The binder covers a largely helical patch of its target, the stress-response A/B barrel domain-containing protein from Naegleria, and reaches onto the neighbouring strands and loops. It is a nanobody (VHH) that uses both its CDR loops and its framework to make contact. Every structure and binding outcome here is a computed prediction, and none comes from an experiment.

Target sequence: MSKKVDHVVFFKLREVSEEKEKELMEELNALPSKIEGVQTLTFGRNITPERAKGYNYALRATFDSREIIQKYAIHPDHVKVATKLKELFEAPPICLDWEY

Starting nanobody: QVQLVESGGGLVQAGDSLRLSCAASGRTSSKYVVGWFRQALGKEREFVAVINSSDGTTYYTDSVKGRFTISRDNAKNTVYLQMNSLKPEDTAVYYCARQDYDDDDDYYPDFGPFYWGQGTQVTVSS

Predicted structure:
């Protein structure tokens, strides 16, 4: 019964300095070590912008189970960096979650 | 805009039960996630339990599974944590946290407003 979850988010973010981008990447990439049940997480800048319709960053995470989606969402370490990302939104992000 | 008030804490003996309440006031979303966290003296705040209003999904940290139950009463805009078979190790300040899903068309639920309560002390003596 413990299907894993892939969690994917596409962002349309305003441009930031390289220093700010590095801070966001470090903070996001640290979440698996801080939130039990988050197996992996990567966050990166899109390298193929011609097809992206302005979406310029993506996040992919793997969770142990669908219940981790809610634990991750409300976790203080996630909320802190999610608040920083929200300040940069130029459009609503696109989020998909699926079991496998 | 939303305020959370925890209640129901106190001093009890090992083996006793308590029910914590997290009451939300103000303008709230009908779709939300509420979690309970706890912080023992000298330790970092840790996750205890979470409930999602949309699909009723719950999740518990391992040390409380089978003893604690998170539930909701939407008419009272209140989430409960029923704590049974309490142990001295459960002694902590218990905080509720709430994330409302953003109902605006321009907004994805995981980035909606987030609130903490002020905490309620639970002390379990042997």
């Amino acid at each position: 019964m413990s299907k894993k979850v892939d969690h994917v988010v596409f962002f349309k973010l305003r441009e930031v300095s390289e220093e700010k981008e590095k801070e966001l990447m470090e903070e996001l990439n640290a979440l698996p070590s801080k939130i039990e049940g988050v197996q992996t997480l990567t966050f990166g800048r899109n390298i193929t912008p011609e097809r992206a319709k302005g979406y310029n960053y993506a996040l992919r995470a793997t969770f142990d189970s669908r219940e981790i989606i809610q634990k991750y969402a409300i976790h203080p370490d996630h909320v802190k960096v999610a608040t920083k990302l929200k300040e940069l939104f130029e459009a609503p992000p696109i989020c998909l979650d699926w079991e496998y | 805009q939303v305020q959370l008030v925890e209640s129901g804490g106190g001093l009890v003996q090992a083996g006793d039960s308590l029910r914590l309440s997290c009451a939300a006031s103000g303008r709230t979303s009908s779709k939300y996630v509420v979690g309970w966290f706890r912080q023992a003296l000298g330790k970092e705040r840790e996750f205890v339990a979470v409930i999602n209003s949309s699909d009723g999904t719950t999740y518990y940290t391992d040390s409380v599974k089978g003893r604690f139950t998170i539930s909701r009463d939407n008419a009272k805009n209140t989430v409960y944590l029923q704590m049974n078979s309490l142990k001295p190790e459960d002694t902590a300040v218990y905080y509720c946290a709430r994330q409302d899903y953003d109902d605006d068309d321009d907004y994805y639920p995981d980035f909606g407003p987030f609130y903490w309560g002020q905490g309620t002390q639970v002390t379990v003596s042997s």

Residues are numbered sequentially along each chain, not by an antibody scheme. Each candidate adds one binder mutation to the best design so far and is compared with it. Only improvements are carried forward.

## Pro109 to isoleucine

How would P109I, in CDR3, change the interaction with the target?

It is predicted to strengthen it. Pro109 has no steady contact with the target, whereas isoleucine rests against the target's Ala73. A hydrophobic side chain that reaches this small helix residue probably buries surface that proline leaves uncovered. P109I is carried forward.

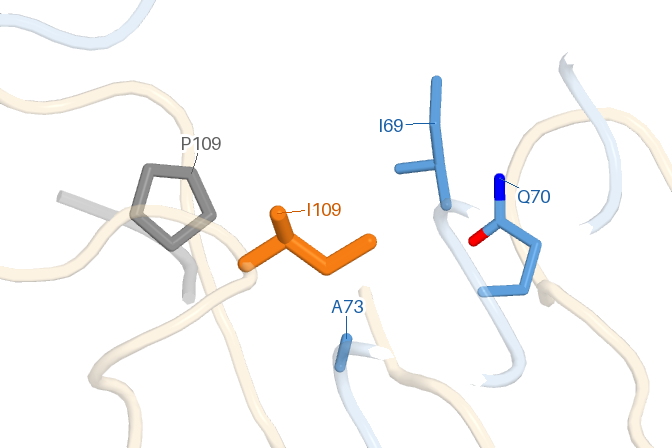
P109I beside target Ile69, Gln70 and Ala73, with the old side chain gray, the new one orange and the target's residues blue. Here and below, any dashes link polar atoms that lie close in one sampled model; the text counts only contacts that most of the models share.

## Asp105 to isoleucine

True or false: would the D105I candidate outperform the best design so far?

False, it is predicted to do far worse. Asp105 in CDR3 makes no lasting target contact, yet with isoleucine the nanobody has no reliable placement. The contacts don't explain this, though the aspartate may help shape the loop or keep it facing water.

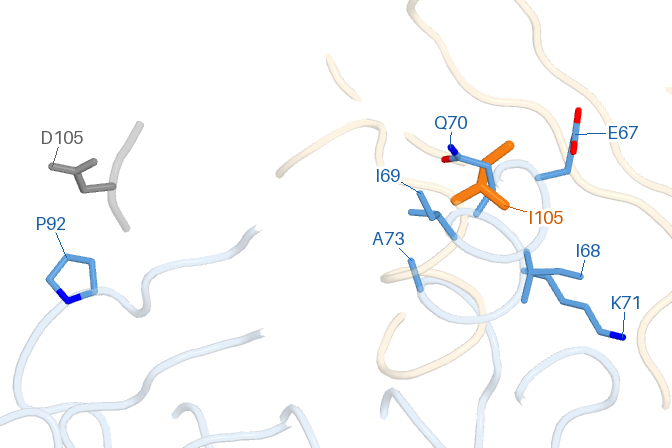
D105I, laid onto the earlier design's pose, with target Glu67 to Lys71, Ala73 and Pro92.

## Phe111 to valine

Would dropping F111V mean missing a better binder?

No, predicted binding declines sharply. Phe111 in CDR3 nestles among the target's Phe11, Ala82, Phe89 and Pro93, and makes a backbone hydrogen bond with target Lys86. With valine, no dependable binding position emerges. Valine is hydrophobic too, but probably too short to fill this pocket.

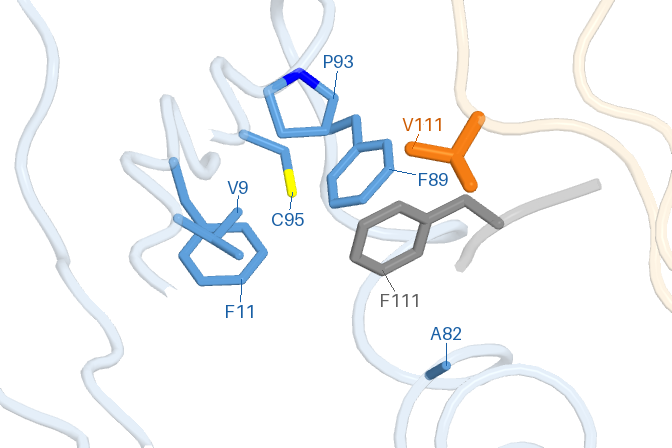
F111V with target Val9, Phe11, Ala82, Phe89, Pro93 and Cys95.

## Tyr59 to isoleucine

What would Y59I, in CDR2, do to the interaction?

It is expected to weaken it greatly. Tyr59 lies across the target's Glu67, Ile68 and Lys71, while the isoleucine candidate's position on the target is uncertain. Isoleucine branches right beside the backbone, a shape that may fit poorly against this stretch of helix.

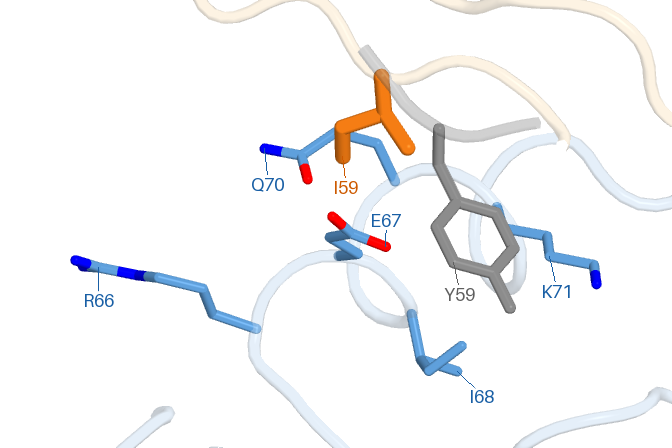
Y59I with target Arg66, Glu67, Ile68, Gln70 and Lys71.

## Phe111 to glutamate

Is it true that F111E would beat the best design so far?

No, it falls far behind in the prediction. The binder gives up the ring that touches target Phe11, Ala82, Phe89 and Pro93, and no convincing complex forms. Burying a negative charge among these nonpolar residues would probably be costly.

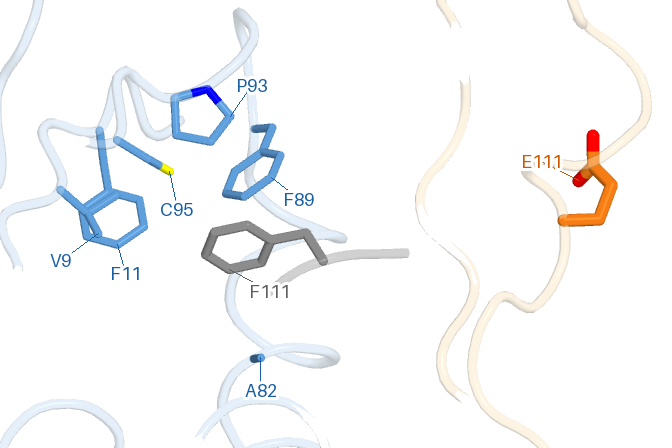
F111E, laid onto the earlier design's pose, with target Phe11, Ala82, Phe89 and Pro93.

## Tyr59 to leucine

If Y59L were left out, would a better binder be lost?

Yes, it is predicted to bind better. Leucine touches the same target residues as tyrosine, Glu67, Ile68 and Lys71, so the contacts alone don't explain the gain. Leucine branches one carbon farther out than isoleucine, which may let it settle against Ile68 and the nonpolar stems of the two charged residues. Y59L joins P109I in the best design so far.

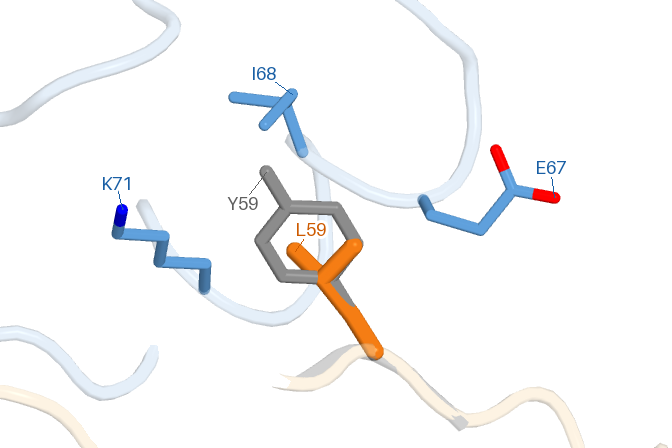
Y59L with target Glu67, Ile68 and Lys71.

## Phe111 to tryptophan

How would F111W affect binding?

It would weaken predicted binding, though less than valine or glutamate does. Tryptophan keeps phenylalanine's pocket contacts and the backbone hydrogen bond with target Lys86. However, the binder's Tyr108 loses its contact with target Cys95 and its hydrogen bond to target Asp97. The larger ring may fit only by shifting the surrounding loop.

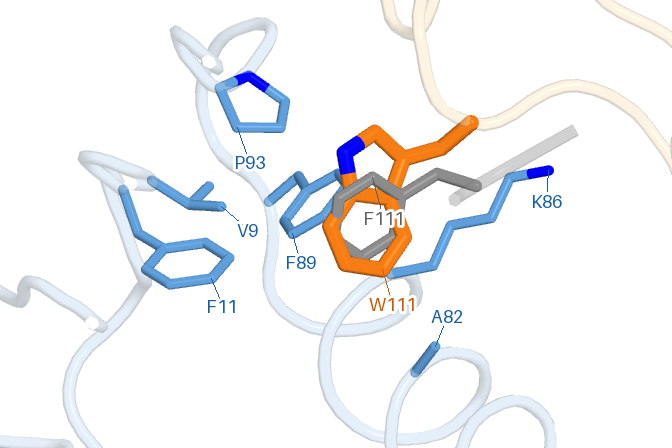
F111W with target Val9, Phe11, Ala82, Lys86, Phe89 and Pro93.

## Gly35 to serine

True or false: does G35S, in CDR1, improve on the best design so far?

False, its predicted binding is far worse. Gly35 only grazes the target's Ile74, and the serine candidate cannot be placed with confidence. Glycine has no side chain, so it may be leaving room for Ile74 that even a small polar group would crowd.

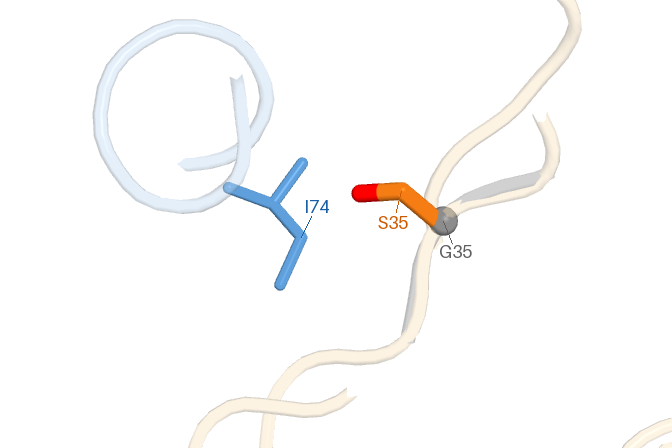
G35S, laid onto the earlier design's pose, with target Ile74.

## Ile109 to valine

Would skipping I109V mean passing over a better binder?

No, binding is predicted to decline. Both side chains touch the target's Ala73, but valine is one carbon shorter and probably covers the helix less fully.

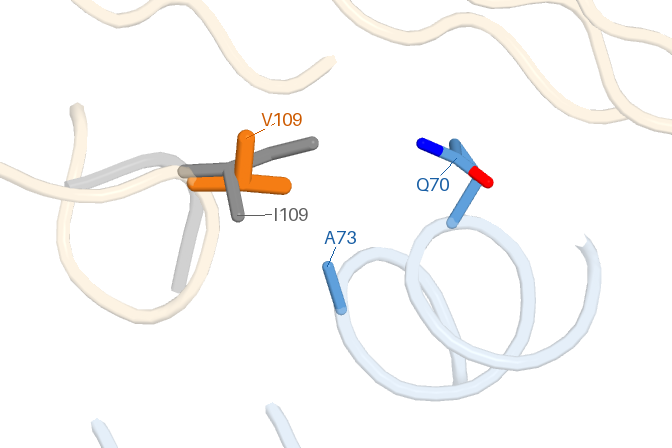
I109V with target Gln70 and Ala73.

## Gln99 to glutamate

How would Q99E, in CDR3, alter the interaction?

It is predicted to weaken it severely. Gln99 hydrogen-bonds to the backbone of the target's Ala73, whereas the glutamate candidate finds no trustworthy position. Glutamine can donate a hydrogen bond to a backbone carbonyl. Glutamate, nearly the same shape but negatively charged, cannot, which probably accounts for the loss.

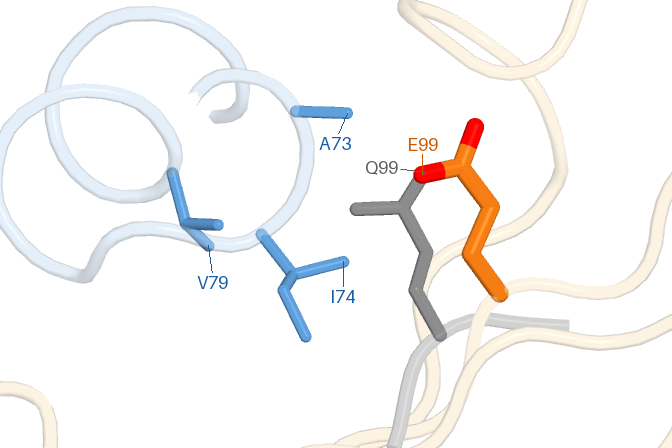
Q99E with target Ala73, Ile74 and Val79.

## Arg98 to tyrosine

Is it true that R98Y would outdo the best design so far?

No, it is modelled as far worse. Arg98 in CDR3 has no consistent target contact, and tyrosine only brushes the target's Ile74. Meanwhile, the binder's Asn52 and Thr57 lose touch with target Gln70 and Glu67, respectively. The mutation may tilt the nanobody enough to lift CDR2 off the helix.

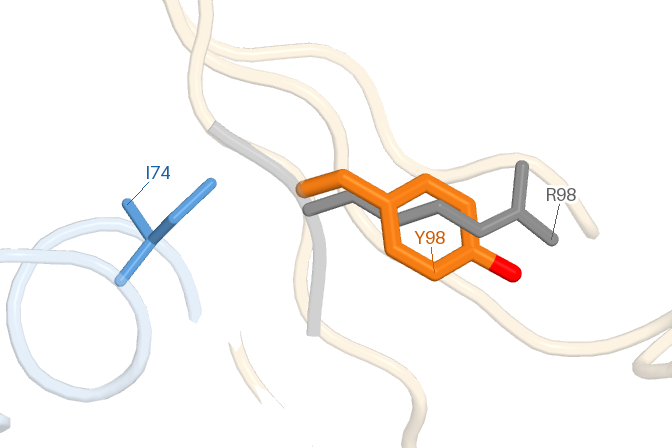
R98Y with target Ile74.

## Ile109 to leucine

Would setting I109L aside cost a better binder?

No, it is predicted to bind about the same. Leucine keeps the contact with target Ala73, although the binder's Tyr108 loses its hydrogen bond to target Asp97. Given valine's result, size seems to matter more here than branching. Ile109 stays.

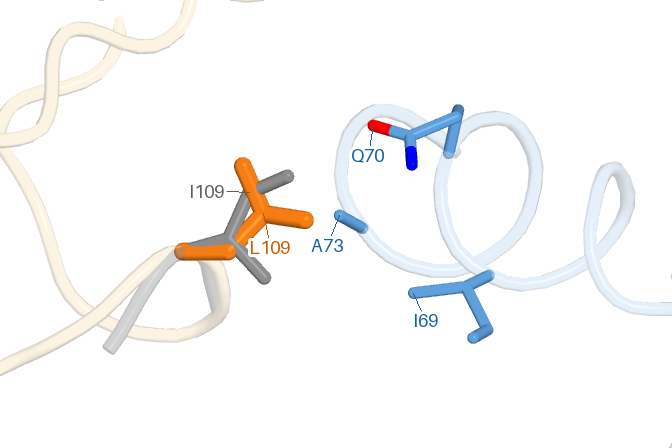
I109L with target Ile69, Gln70 and Ala73.

## Thr57 to asparagine

What effect would T57N, in CDR2, have on the interaction?

It is expected to weaken it. Thr57 leans against the target's Glu67, and asparagine trades that contact for a backbone hydrogen bond with target Gln70. The binder's Tyr108 also loses its bond to target Asp97, but that happens without a penalty in I109L. The likelier cost is the loss of threonine's close fit.

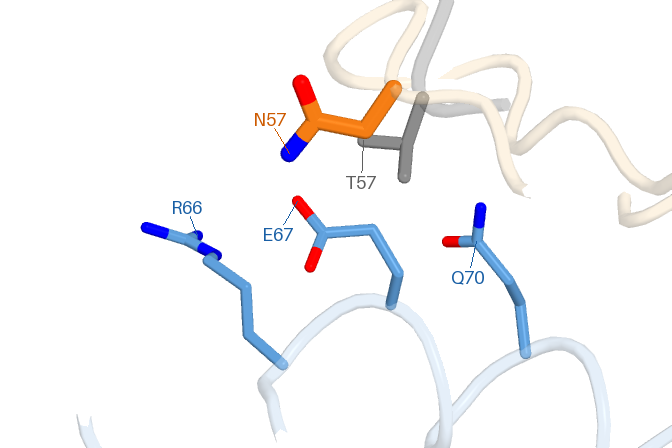
T57N with target Arg66, Glu67 and Gln70.

## Val50 to isoleucine

True or false: would V50I surpass the best design so far?

False, the prediction puts it far behind. Val50 in CDR2 touches the target's Gln70 and Ile74, while isoleucine keeps only Gln70. A larger side chain making fewer contacts suggests a tight space, where an extra carbon pushes the surfaces apart.

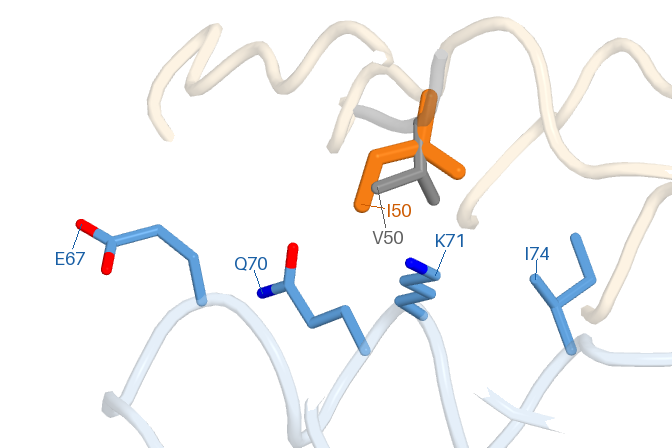
V50I with target Glu67, Gln70, Lys71 and Ile74.

## Leu59 to phenylalanine

Would omitting L59F mean overlooking a better binder?

No, computed binding drops steeply. Phenylalanine meets the same target residues as leucine, Glu67, Ile68 and Lys71, so the contacts don't account for the drop. Leucine outperforms both aromatic residues and isoleucine, which suggests that exact shape matters more than hydrophobicity alone.

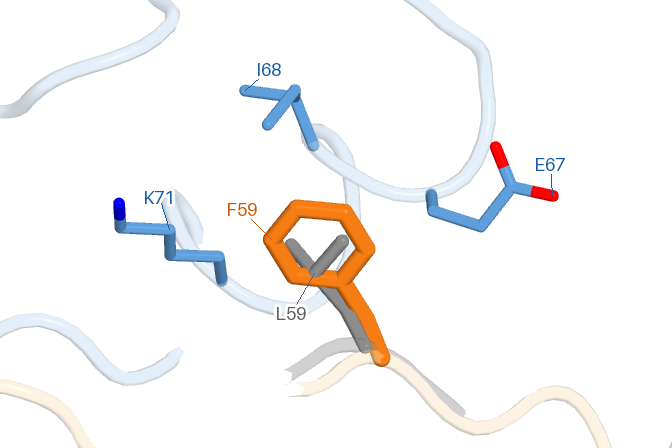
L59F with target Glu67, Ile68 and Lys71.

## Val33 to histidine

How would V33H, in CDR1, change binding?

It is predicted to weaken it. Histidine touches the target's Gln70 and Ile74, as valine does. The binder's Thr57 gains a backbone hydrogen bond with Gln70, but its Asn52 loses contact with that residue. The bulkier, more polar ring may disturb CDR2 and suit Ile74 less well.

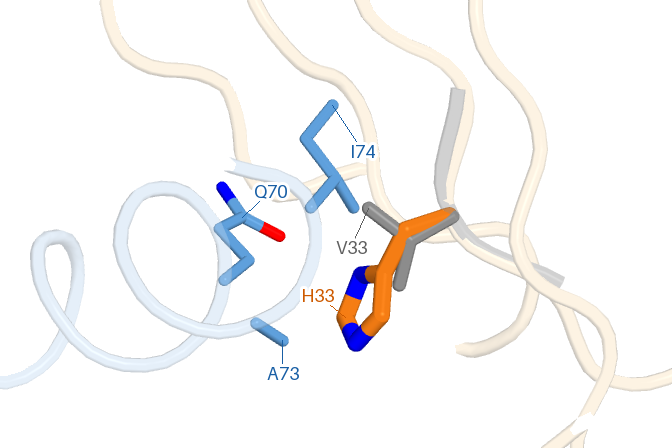
V33H with target Gln70, Ala73 and Ile74.

## Tyr108 to arginine

Is it true that Y108R would do better than the best design so far?

No, the two are predicted to roughly tie. Tyr108 in CDR3 touches target Cys95 and hydrogen-bonds to target Asp97. Arginine instead hydrogen-bonds to the backbone of target Pro93, apparently an even trade. Tyr108 stays.

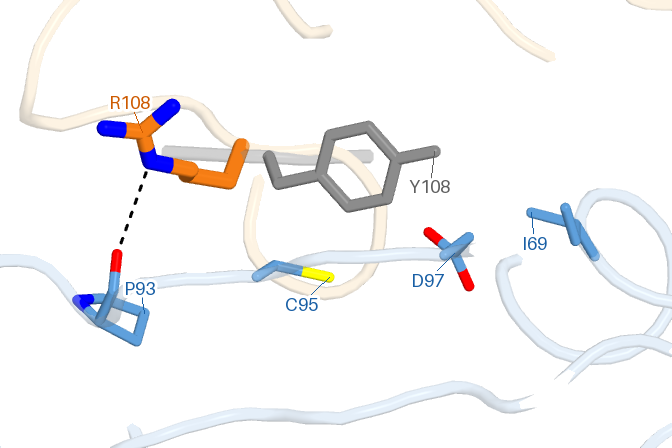
Y108R with target Ile69, Pro93, Cys95 and Asp97.

## Tyr108 to tryptophan

Would discarding Y108W mean losing a better binder?

No, predicted binding falls. Tryptophan leaves target Cys95 and Asp97 for target Phe89 and Pro92, and the binder's Ile109 loses its contact with target Ala73. Since arginine gives up tyrosine's contacts at no apparent cost, dislodging Ile109 is the more plausible cause.

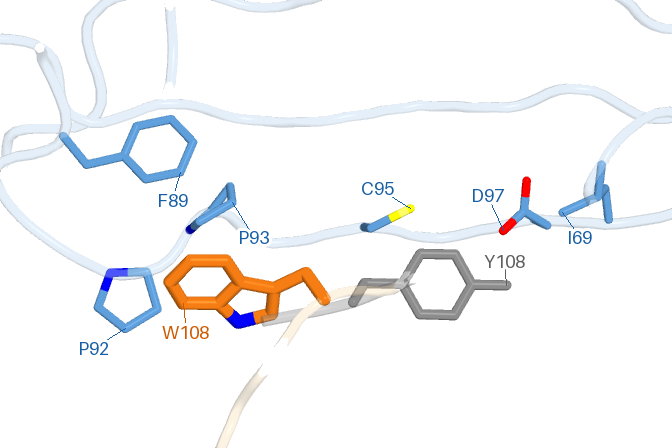
Y108W with target Phe89, Pro92, Pro93, Cys95 and Asp97.

## Gln99 to arginine

How would Q99R change the interaction with the target?

It is predicted to strengthen it. Arginine keeps glutamine's hydrogen bond to the backbone of target Ala73, and the binder's Ile109 now also reaches target Ile69. A positively charged donor suits a backbone carbonyl, which is consistent with glutamate's result, and the added hydrophobic contact may help too. Q99R is carried forward.

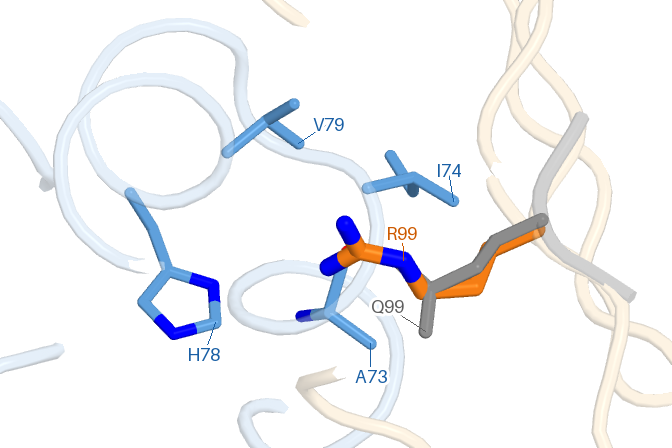
Q99R with target Ala73, Ile74, His78 and Val79.

## What the predictions favor

The best design overall combines P109I, Y59L and Q99R. It is predicted to bind far better than the starting nanobody, and its interface is modelled with confidence.

Final nanobody: QVQLVESGGGLVQAGDSLRLSCAASGRTSSKYVVGWFRQALGKEREFVAVINSSDGTTLYTDSVKGRFTISRDNAKNTVYLQMNSLKPEDTAVYYCARRDYDDDDDYYIDFGPFYWGQGTQVTVSS

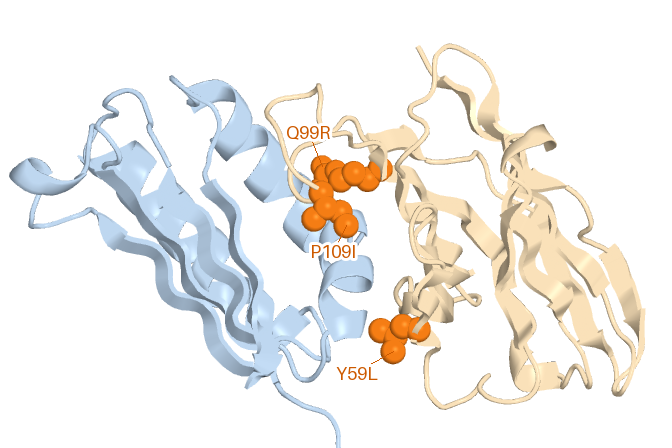
The whole final complex, with the target pale blue, the binder pale orange and the side chains that differ from the start as orange spheres.

The predictions favor phenylalanine at binder position 111, in the pocket formed by target Phe11, Ala82, Phe89 and Pro93. Along the target's helix, they favor leucine at 59 against Glu67, Ile68 and Lys71, and isoleucine or leucine at 109 over Ala73. Position 99 does best with a hydrogen-bond donor for the Ala73 backbone, arginine ahead of glutamine. Position 108 accepts tyrosine or arginine.

Target Ile74 is ringed by the binder's Val33, Phe37, Phe47, Val50 and Phe114. The binder's Asn52 and Asp110 add hydrogen bonds to target Gln70 and His7, respectively, though neither position is varied here.

The predictions argue against extra bulk near Ile74 at binder positions 33, 35 and 50, negative charge at 99 or 111, and tryptophan at 108 or 111. They also disfavor valine at 109 or 111, isoleucine or phenylalanine at 59, and asparagine at 57. Arg98 and Asp105 appear worth keeping even without steady target contacts, since the replacement tried at each sharply lowers predicted binding.